Student: What are the two sequences?

Tutor: The target is a C_GCAxxG_C_C family protein from Methanoregulaceae: MAKADEAVTSFKRGFSCSQAVLSCYSEELGLDRDVANRVACGFGGGIARMGNICGAVAGAIMVIGMKRGTTRPDDTAARERTYALVQQFIRDYTTKNGSIACPDLLGHDMADPVQFKEALEKKVAARICPGLVEDAVTVLERILNE

The starting binder is an antibody Fv: VH: QVQLVQSGAEVKKPGESVKVSCKASGYYSGLNLFHWVRQAPGQGLEWMGWIFQFQGEIQYNEKFKGRVTITADKSTSTAYMELSSLRSEDTAVYYCARITTGGGYWGQGTTVTVSS VL: DIQMTQSPSSLSASVGDRVTITCKASQNIGNSFAWYQQKPGKAPKLLISSALGQASGVPSRFSGSGSGTDFTLTISSLQPEDFATYFCQQWEGGRWTFGQGTKVEIK

Here is the predicted structure of the unmutated complex.
Amino acid sequence: MAKADEAVTSFKRGFSCSQAVLSCYSEELGLDRDVANRVACGFGGGIARMGNICGAVAGAIMVIGMKRGTTRPDDTAARERTYALVQQFIRDYTTKNGSIACPDLLGHDMADPVQFKEALEKKVAARICPGLVEDAVTVLERILNE
Amino acid sequence: QVQLVQSGAEVKKPGESVKVSCKASGYYSGLNLFHWVRQAPGQGLEWMGWIFQFQGEIQYNEKFKGRVTITADKSTSTAYMELSSLRSEDTAVYYCARITTGGGYWGQGTTVTVSS
Amino acid sequence: DIQMTQSPSSLSASVGDRVTITCKASQNIGNSFAWYQQKPGKAPKLLISSALGQASGVPSRFSGSGSGTDFTLTISSLQPEDFATYFCQQWEGGRWTFGQGTKVEIK
């Protein structure tokens, strides 16, 4: 099963976008799956439903960090390389989906109670977010395997 | 809520240039991907290019390459489209737009009239 | 560039009619596809995208179908406010192209 398919399946089972994206890399990263899910949990719903950065994007940034990040504050070169990968991810994701902001991507501000109710009634997240998760993993696979 | 507000109408003579602005508001306004589209009177929509505001990465429709310059100012969340060596057939309404999985966000349009 | 061919270029219809507009891409564009409505003097308004389905605030009488190269917009029961020009659009690979438009006129 391709990583994108695994992530979409995880999302449809009830995990957040951020959990779905990070956890499908758990085995490859040597990361305990429960640890991955705990780390990613708070980024769901545009950072705890506050209508901020898309959880799929946040999950992807965590994956990039796990593969390329530095643990040393003085390793400037590694930090800049990691930042360049994150910027490339955001550019490619935005080119496809138009934004990294949850309210832009859903057409609804989930932090607004009226819009949240409408989005629930219309199943907006169920219609859009699987594709966002899939796109995040697809872009990750492209940029990390180059 | 994303809003795109464009600069006002322009009247120009052939050979001059025009620069249209598009200011975005909303979430992550400094990371906008702006598209420019024009529509001549009675005609269809014609894509001119896009800019990713943060890094200034650009793609042009080859029809306009050499005459169009698209730029952005991240600090003001504003994109610009400049069309040089204007001809009468450049008379059109010029739109900026953002299309996302959640919707289409178009500016109000800027009418540019090129006449002697 | 990918060519988008709409059919028909215009049509006349009465209130209550079912209207069908088609759009054909010159190559496979997957689901990178949308339909717009435009009234005179106004910016285009997104009606339907393959990713979103109906855009927010769009009446249920508007539906879209198709994928790959052949796409259809259907208005199940035409209303007075639906007399407008309709455009299809593709964005495969980040480059936009539009169909030439279909003008829907009152009979």
């Amino acid at each position: 099963m391709a990583k994108a398919d695994e992530a979409v399946t995880s999302f449809k089972r009830g995990f957040s976008c951020s959990q779905a994206v990070l956890s499908c890399y758990s085995e490859e990263l040597g990361l305990d799956r429960d640890v991955a899910n705990r780390v990613a949990c708070g980024f769901g719903g545009g950072i705890a439903r506050m209508g901020n950065i898309c959880g799929a994007v946040a999950g992807a940034i965590m994956v990039i960090g796990m593969k390329r990040g530095t643990t040393r504050p003085d390793d400037t070169a590694a930090r800049e390389r990691t930042y360049a990968l994150v910027q490339q991810f955001i550019r490619d994701y935005t080119t496809k989906n138009g934004s990294i902001a949850c309210p832009d991507l859903l057409g609804h501000d989930m932090a607004d109670p009226v819009q949240f109710k409408e989005a629930l009634e219309k199943k907006v997240a169920a219609r859009i977010c699987p594709g966002l998760v899939e796109d995040a993993v697809t872009v990750l696979e492209r940029i990390l395997n180059e | 809520q994303v809003q795109l507000v464009q600069s006002g109408a322009e009247v120009k003579k052939p050979g001059e240039s025009v620069k249209v602005s598009c200011k975005a508001s909303g979430y992550y306004s400094g990371l906008n991907l702006f598209h420019w589209v024009r529509q001549a009177p009675g005609q269809g929509l014609e894509w001119m290019g896009w800019i990713f505001q943060f890094q200034g990465e650009i793609q042009y429709n080859e029809k306009f390459k050499g005459r169009v310059t698209i730029t952005a100012d991240k600090s003001t969340s504003t994109a610009y489209m400049e069309l040089s060596s204007l001809r009468s057939e450049d008379t059109a309404v010029y739109y900026c737009a953002r299309i996302t999985t959640g919707g289409g966000y178009w500016g109000q349009g800027t009418t540019v009239t090129v006449s002697s | 560039d990918i060519q988008m061919t709409q059919s028909p270029s215009s049509l006349s219809a009465s209130v209550g009619d079912r209207v069908t507009i088609t759009c054909k891409a010159s190559q496979n564009i997957g689901n990178s596809f949308a339909w717009y409505q435009q009234k005179p003097g106004k910016a285009p308004k997104l009606l339907i995208s393959s990713a979103l389905g109906q855009a927010s605030g769009v009446p249920s009488r508007f539906s879209g179908s198709g994928s790959g190269t052949d796409f259809t917009l259907t208005i199940s029961s035409l209303q007075p406010e639906d007399f407008a020009t309709y455009f299809c659009q593709q964005w495969e690979g980040g480059r936009w192209t539009f169909g030439q438009g279909t003008k829907v006129e009152i009979k």

Student: Where do they meet?

Tutor: The heavy loops cover a target helix running from Gln87 to Asn97 and the stretch after it, through Leu105. Light CDR-L2 lies by target Arg127 and Ile128. Binder residues are labelled heavy or light and numbered sequentially along each chain. All structures and binding effects here are computed, not measured.

Student: What does heavy p.Tyr28Met do in the opening round?

Tutor: It is predicted to leave binding about the same. In CDR-H1, tyrosine rests against target Ile53, Ile100 and Ala101. Methionine keeps the latter two, so the ring seems dispensable. The starting design remains the running best.

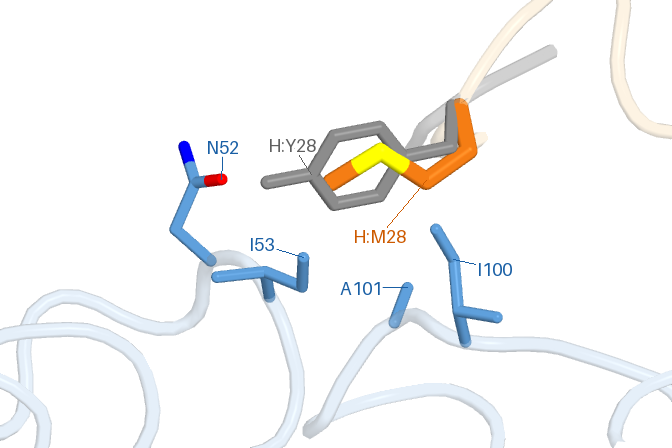
Heavy p.Tyr28Met by target Ile53, Ile100 and Ala101, with the old side chain gray, the new one orange and target residues blue. Throughout, dashed lines are the polar contacts of just the one model drawn; the text counts only contacts that most of the models share.

Student: And heavy p.Thr100Asn?

Tutor: That is predicted to diminish binding, so it is dropped. This CDR-H3 threonine lies against target Gly98 and Asp104 and hydrogen-bonds to the Asp104 backbone. With asparagine the complex cannot be modelled reliably, though a longer polar group may be unable to reproduce that close fit.

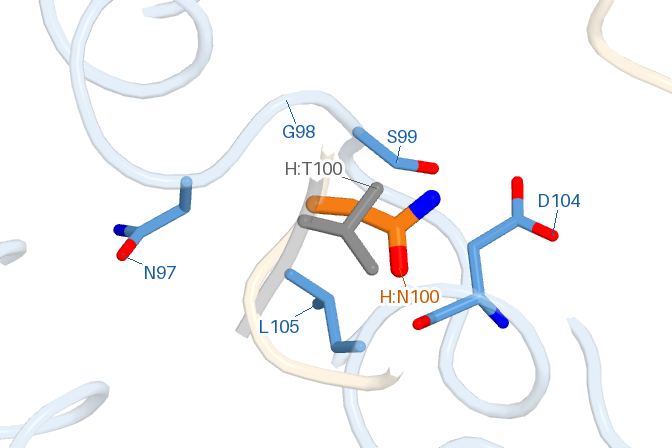
Heavy p.Thr100Asn near target Gly98, Ser99 and Asp104.

Student: What about heavy p.Phe54Tyr?

Tutor: Predicted binding holds steady. Both rings touch target Gln87 from CDR-H2, and tyrosine adds a hydrogen bond to it. That bond may merely replace one to water. Phenylalanine stays.

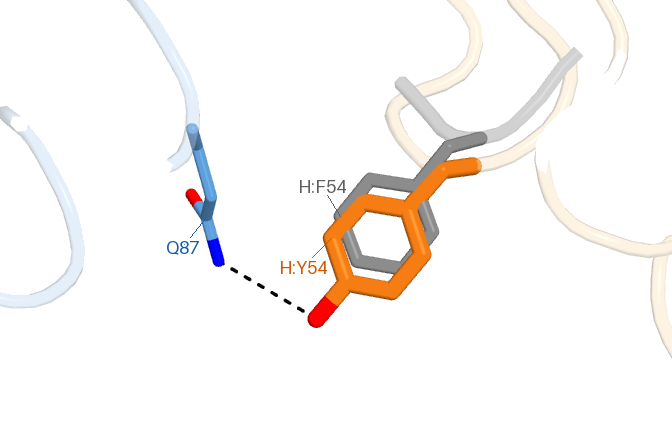
Heavy p.Phe54Tyr beside target Gln87.

Student: How does light p.Ala51Lys fare?

Tutor: No real change in binding is expected. The CDR-L2 alanine grazes target Arg127 and Ile128, whereas lysine reaches a hydrogen bond with target Asn97 and a salt bridge with Asp135. The cost of ordering and desolvating lysine may cancel those gains, and it is not kept.

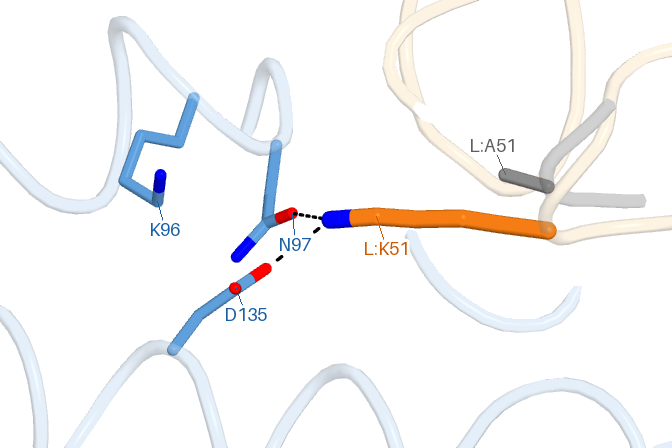
Light p.Ala51Lys with target Lys96, Asn97 and Asp135.

Student: What happens with heavy p.Thr101Val?

Tutor: Binding is predicted to diminish. This CDR-H3 threonine sits against target Asn97, shares a backbone hydrogen bond with it, and bonds through its hydroxyl to the target Leu105 backbone. The valine design has no trustworthy pose. Since valine is nearly the same shape, the missing hydroxyl is the likely cause.

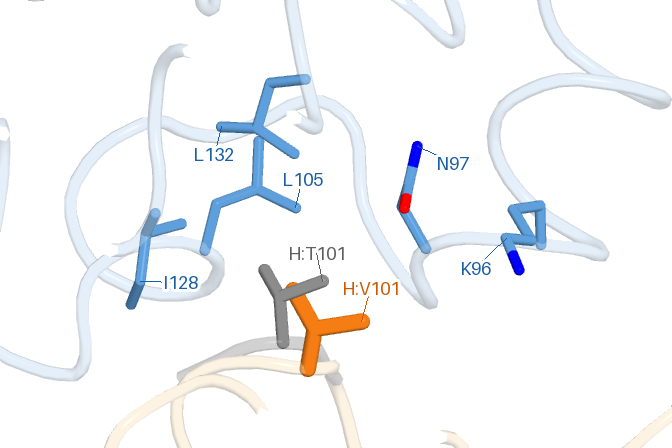
Heavy p.Thr101Val among target Asn97, Leu105 and Leu132.

Student: And heavy p.Thr101Phe?

Tutor: This replacement is predicted to diminish binding severely. Again the placement is uncertain. Phenylalanine also lacks the hydroxyl that bonds to target Leu105, and its bulk probably adds crowding. Threonine is retained.

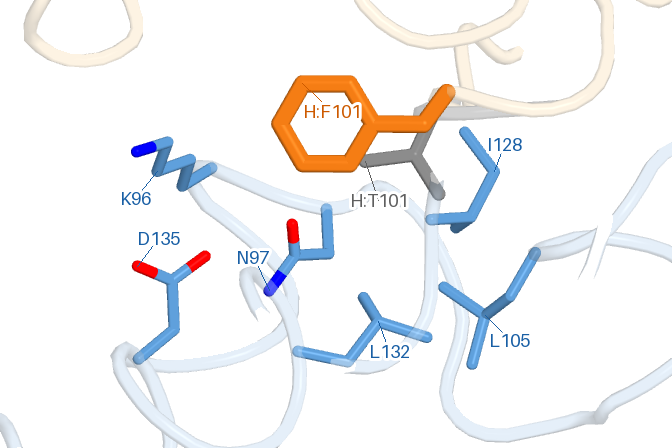
Heavy p.Thr101Phe among target Asn97, Leu105, Ile128 and Leu132.

Student: What comes of heavy p.Ile99Asn?

Tutor: It makes little difference to predicted binding and is set aside. Either residue at this CDR-H3 position only brushes target Asn97 and Gly98, so the change in polarity apparently goes unfelt.

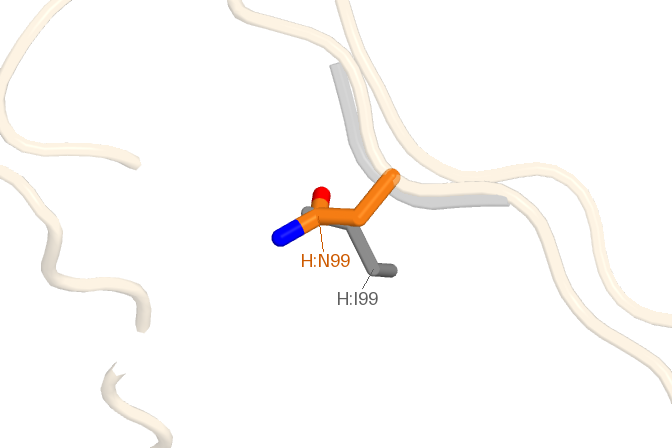
Heavy p.Ile99Asn, with no target residue close enough to be drawn.

Student: How about heavy p.Tyr28Thr?

Tutor: Binding is expected to stay level. Threonine gives up tyrosine's contacts with target Ile53, Ile100 and Ala101 and forms no lasting ones. Together with methionine, this suggests the side chain contributes little. The running best is unchanged.

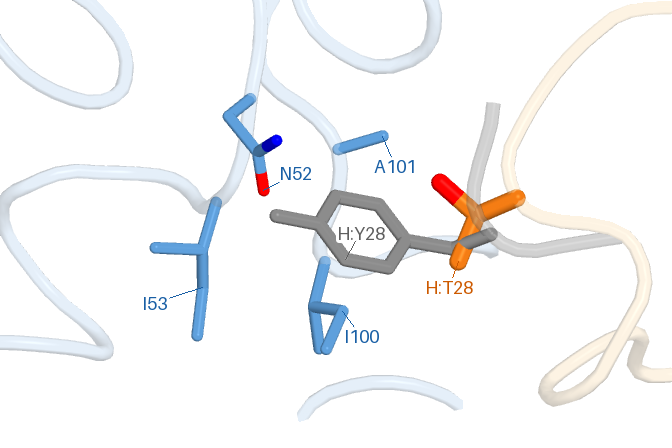
Heavy p.Tyr28Thr near target Ile53, Ile100 and Ala101.

Student: And heavy p.Leu33Ser?

Tutor: The prediction is for similar binding, so leucine stays. It leans on target Thr94 from CDR-H1, while serine just skims Gly98. Heavy Phe52 trades target Arg91 for Ile90, and heavy Phe54 leaves Gln87. New hydrogen bonds join heavy Asn32 to target Asp104 and heavy Gln55 to the Gln87 backbone. Gains and losses seem to balance.

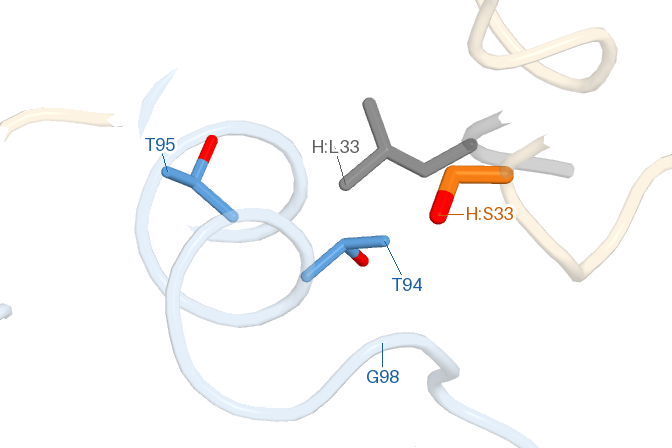
Heavy p.Leu33Ser by target Thr94, Thr95 and Gly98.

Student: What does heavy p.Tyr105Lys do?

Tutor: It is predicted to be neutral for binding and is not adopted. The CDR-H3 tyrosine hardly reaches target Asp104, and lysine makes no stable contact. A nearby opposite charge does not guarantee a salt bridge.

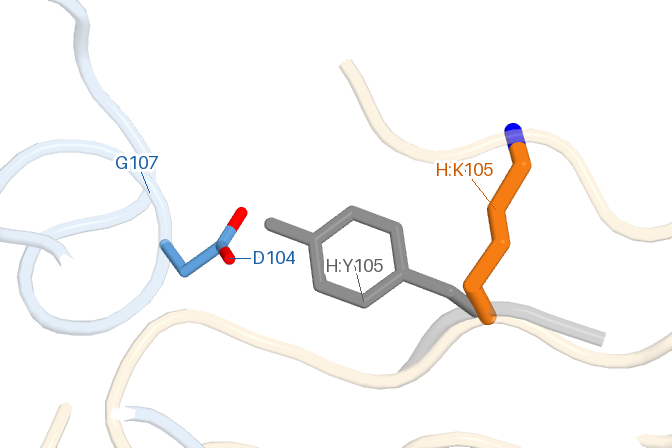
Heavy p.Tyr105Lys near target Asp104 and Gly107.

Student: What about light p.Gly53Val?

Tutor: It is predicted to boost binding greatly. Glycine in CDR-L2 makes only glancing contact with target Arg127, but valine nestles against Val124, Arg127 and Ile128. Light Gln54 also gains packing and a hydrogen bond with target Lys122, which the light Ala55 backbone now bonds to as well. Valine probably covers a nonpolar patch and settles the loop. This becomes the running best.

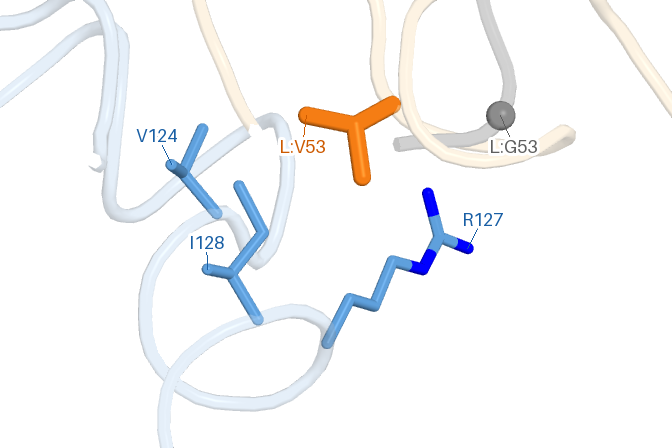
Light p.Gly53Val with target Val124, Arg127 and Ile128.

Student: What does heavy p.Gln55Leu do on that background?

Tutor: A boost in binding is predicted, and it joins light Val53 in the running best. The CDR-H2 glutamine hydrogen-bonds to target Gln87, while leucine lies across Gln87, Ile90 and Arg91. Their carbon-rich portions plausibly suit a nonpolar partner.

The pose also moves, which may contribute. Heavy Leu31 gains contact with target Ile53 and a backbone hydrogen bond to Ser99, and heavy Tyr27 shifts from target Ala101 to Asp104. Heavy Tyr28 loses a bond to the target Ile53 backbone, and heavy Phe52 leaves Arg91.

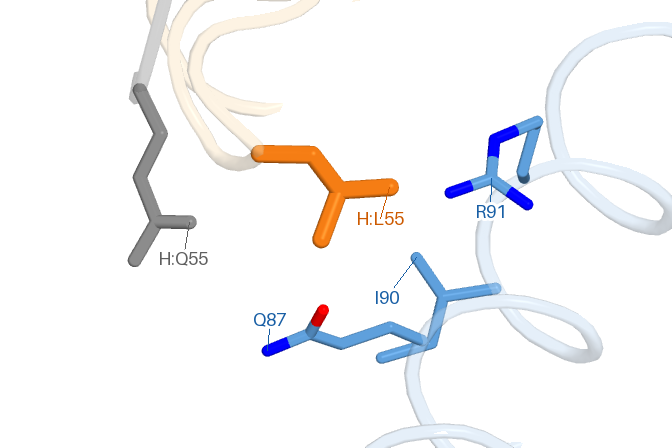
Heavy p.Gln55Leu by target Gln87, Ile90 and Arg91, with the old binder laid onto the new pose.

Student: And light p.Gly30Lys?

Tutor: Predicted binding diminishes sharply, so glycine stays. Neither residue at this CDR-L1 position holds a contact with the target, yet the binder shifts. Heavy Leu31 loses target Ile53 and its backbone hydrogen bonds to Ser99 and Ile100. Some packing is gained, including heavy Phe52 on target Arg91 and light Val53 on Val124. Local contacts do not explain the shift; perhaps the loop needs glycine's flexibility.

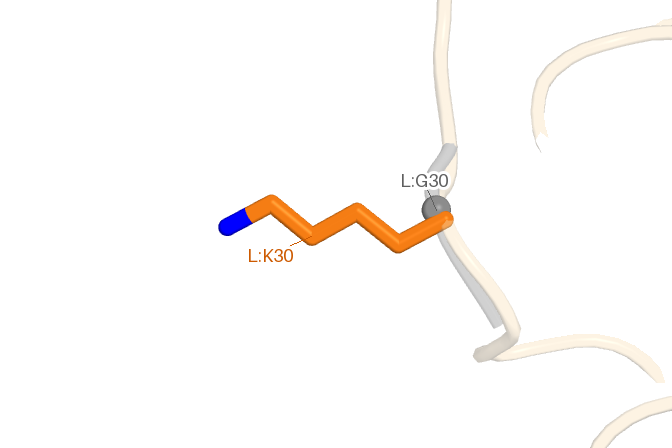
Light p.Gly30Lys, with the old binder laid onto the new pose and no target residue close enough to be drawn.

Student: How does heavy p.Gly103Ser turn out?

Tutor: It is predicted to diminish binding and is discarded. The CDR-H3 glycine has no persistent target contact, and serine adds a hydrogen bond to the target Asp104 backbone. However, heavy Asn32 loses its hydrogen bonds to target Ser99 and Asp104 and its packing on Asp104. New packing of heavy Asn32 on Ser99 and heavy Thr100 on Asp104 apparently cannot compensate.

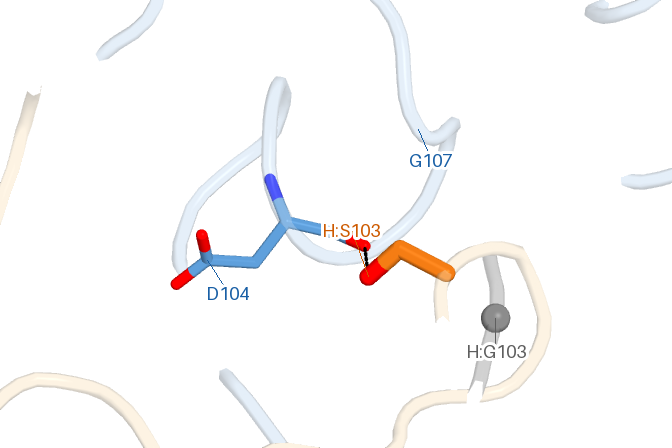
Heavy p.Gly103Ser near target Asp104 and Gly107.

Student: Which design is best overall?

Tutor: The one carrying light p.Gly53Val/heavy p.Gln55Leu, with a confidently modelled interface and far stronger predicted binding than the start: VH: QVQLVQSGAEVKKPGESVKVSCKASGYYSGLNLFHWVRQAPGQGLEWMGWIFQFLGEIQYNEKFKGRVTITADKSTSTAYMELSSLRSEDTAVYYCARITTGGGYWGQGTTVTVSS VL: DIQMTQSPSSLSASVGDRVTITCKASQNIGNSFAWYQQKPGKAPKLLISSALVQASGVPSRFSGSGSGTDFTLTISSLQPEDFATYFCQQWEGGRWTFGQGTKVEIK

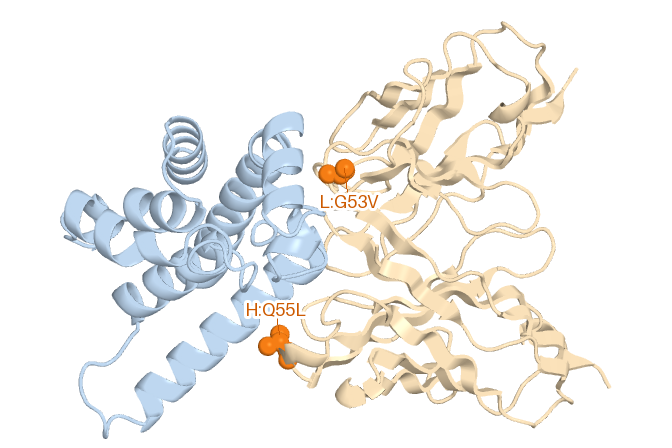
The whole final complex, with the target pale blue, the binder pale orange and side chains that differ from the start as orange spheres.

Student: So what does this target want from a binder?

Tutor: The predictions favor small threonines at heavy 100 and 101, whose hydroxyls meet the target backbone at Asp104 and Leu105. They also favor aliphatic side chains in two places: valine at light 53, which in the final pose rests on target Ile128, and leucine at heavy 55, against target Gln87, Ile90 and Arg91.

Around these, the best model has heavy Leu31 and Asn32 holding the target's Ser99 to Asp104 stretch, with salt bridges from heavy Arg98 to target Asp104 and heavy Glu57 to target Arg91.

The predictions argue against asparagine at heavy 100, nonpolar residues at heavy 101, lysine for light Gly30 and serine for heavy Gly103. Heavy 28, 33, 99 and 105 tolerate the replacements tried, and extra polar bonds from heavy 54 or light 51 bring no predicted gain.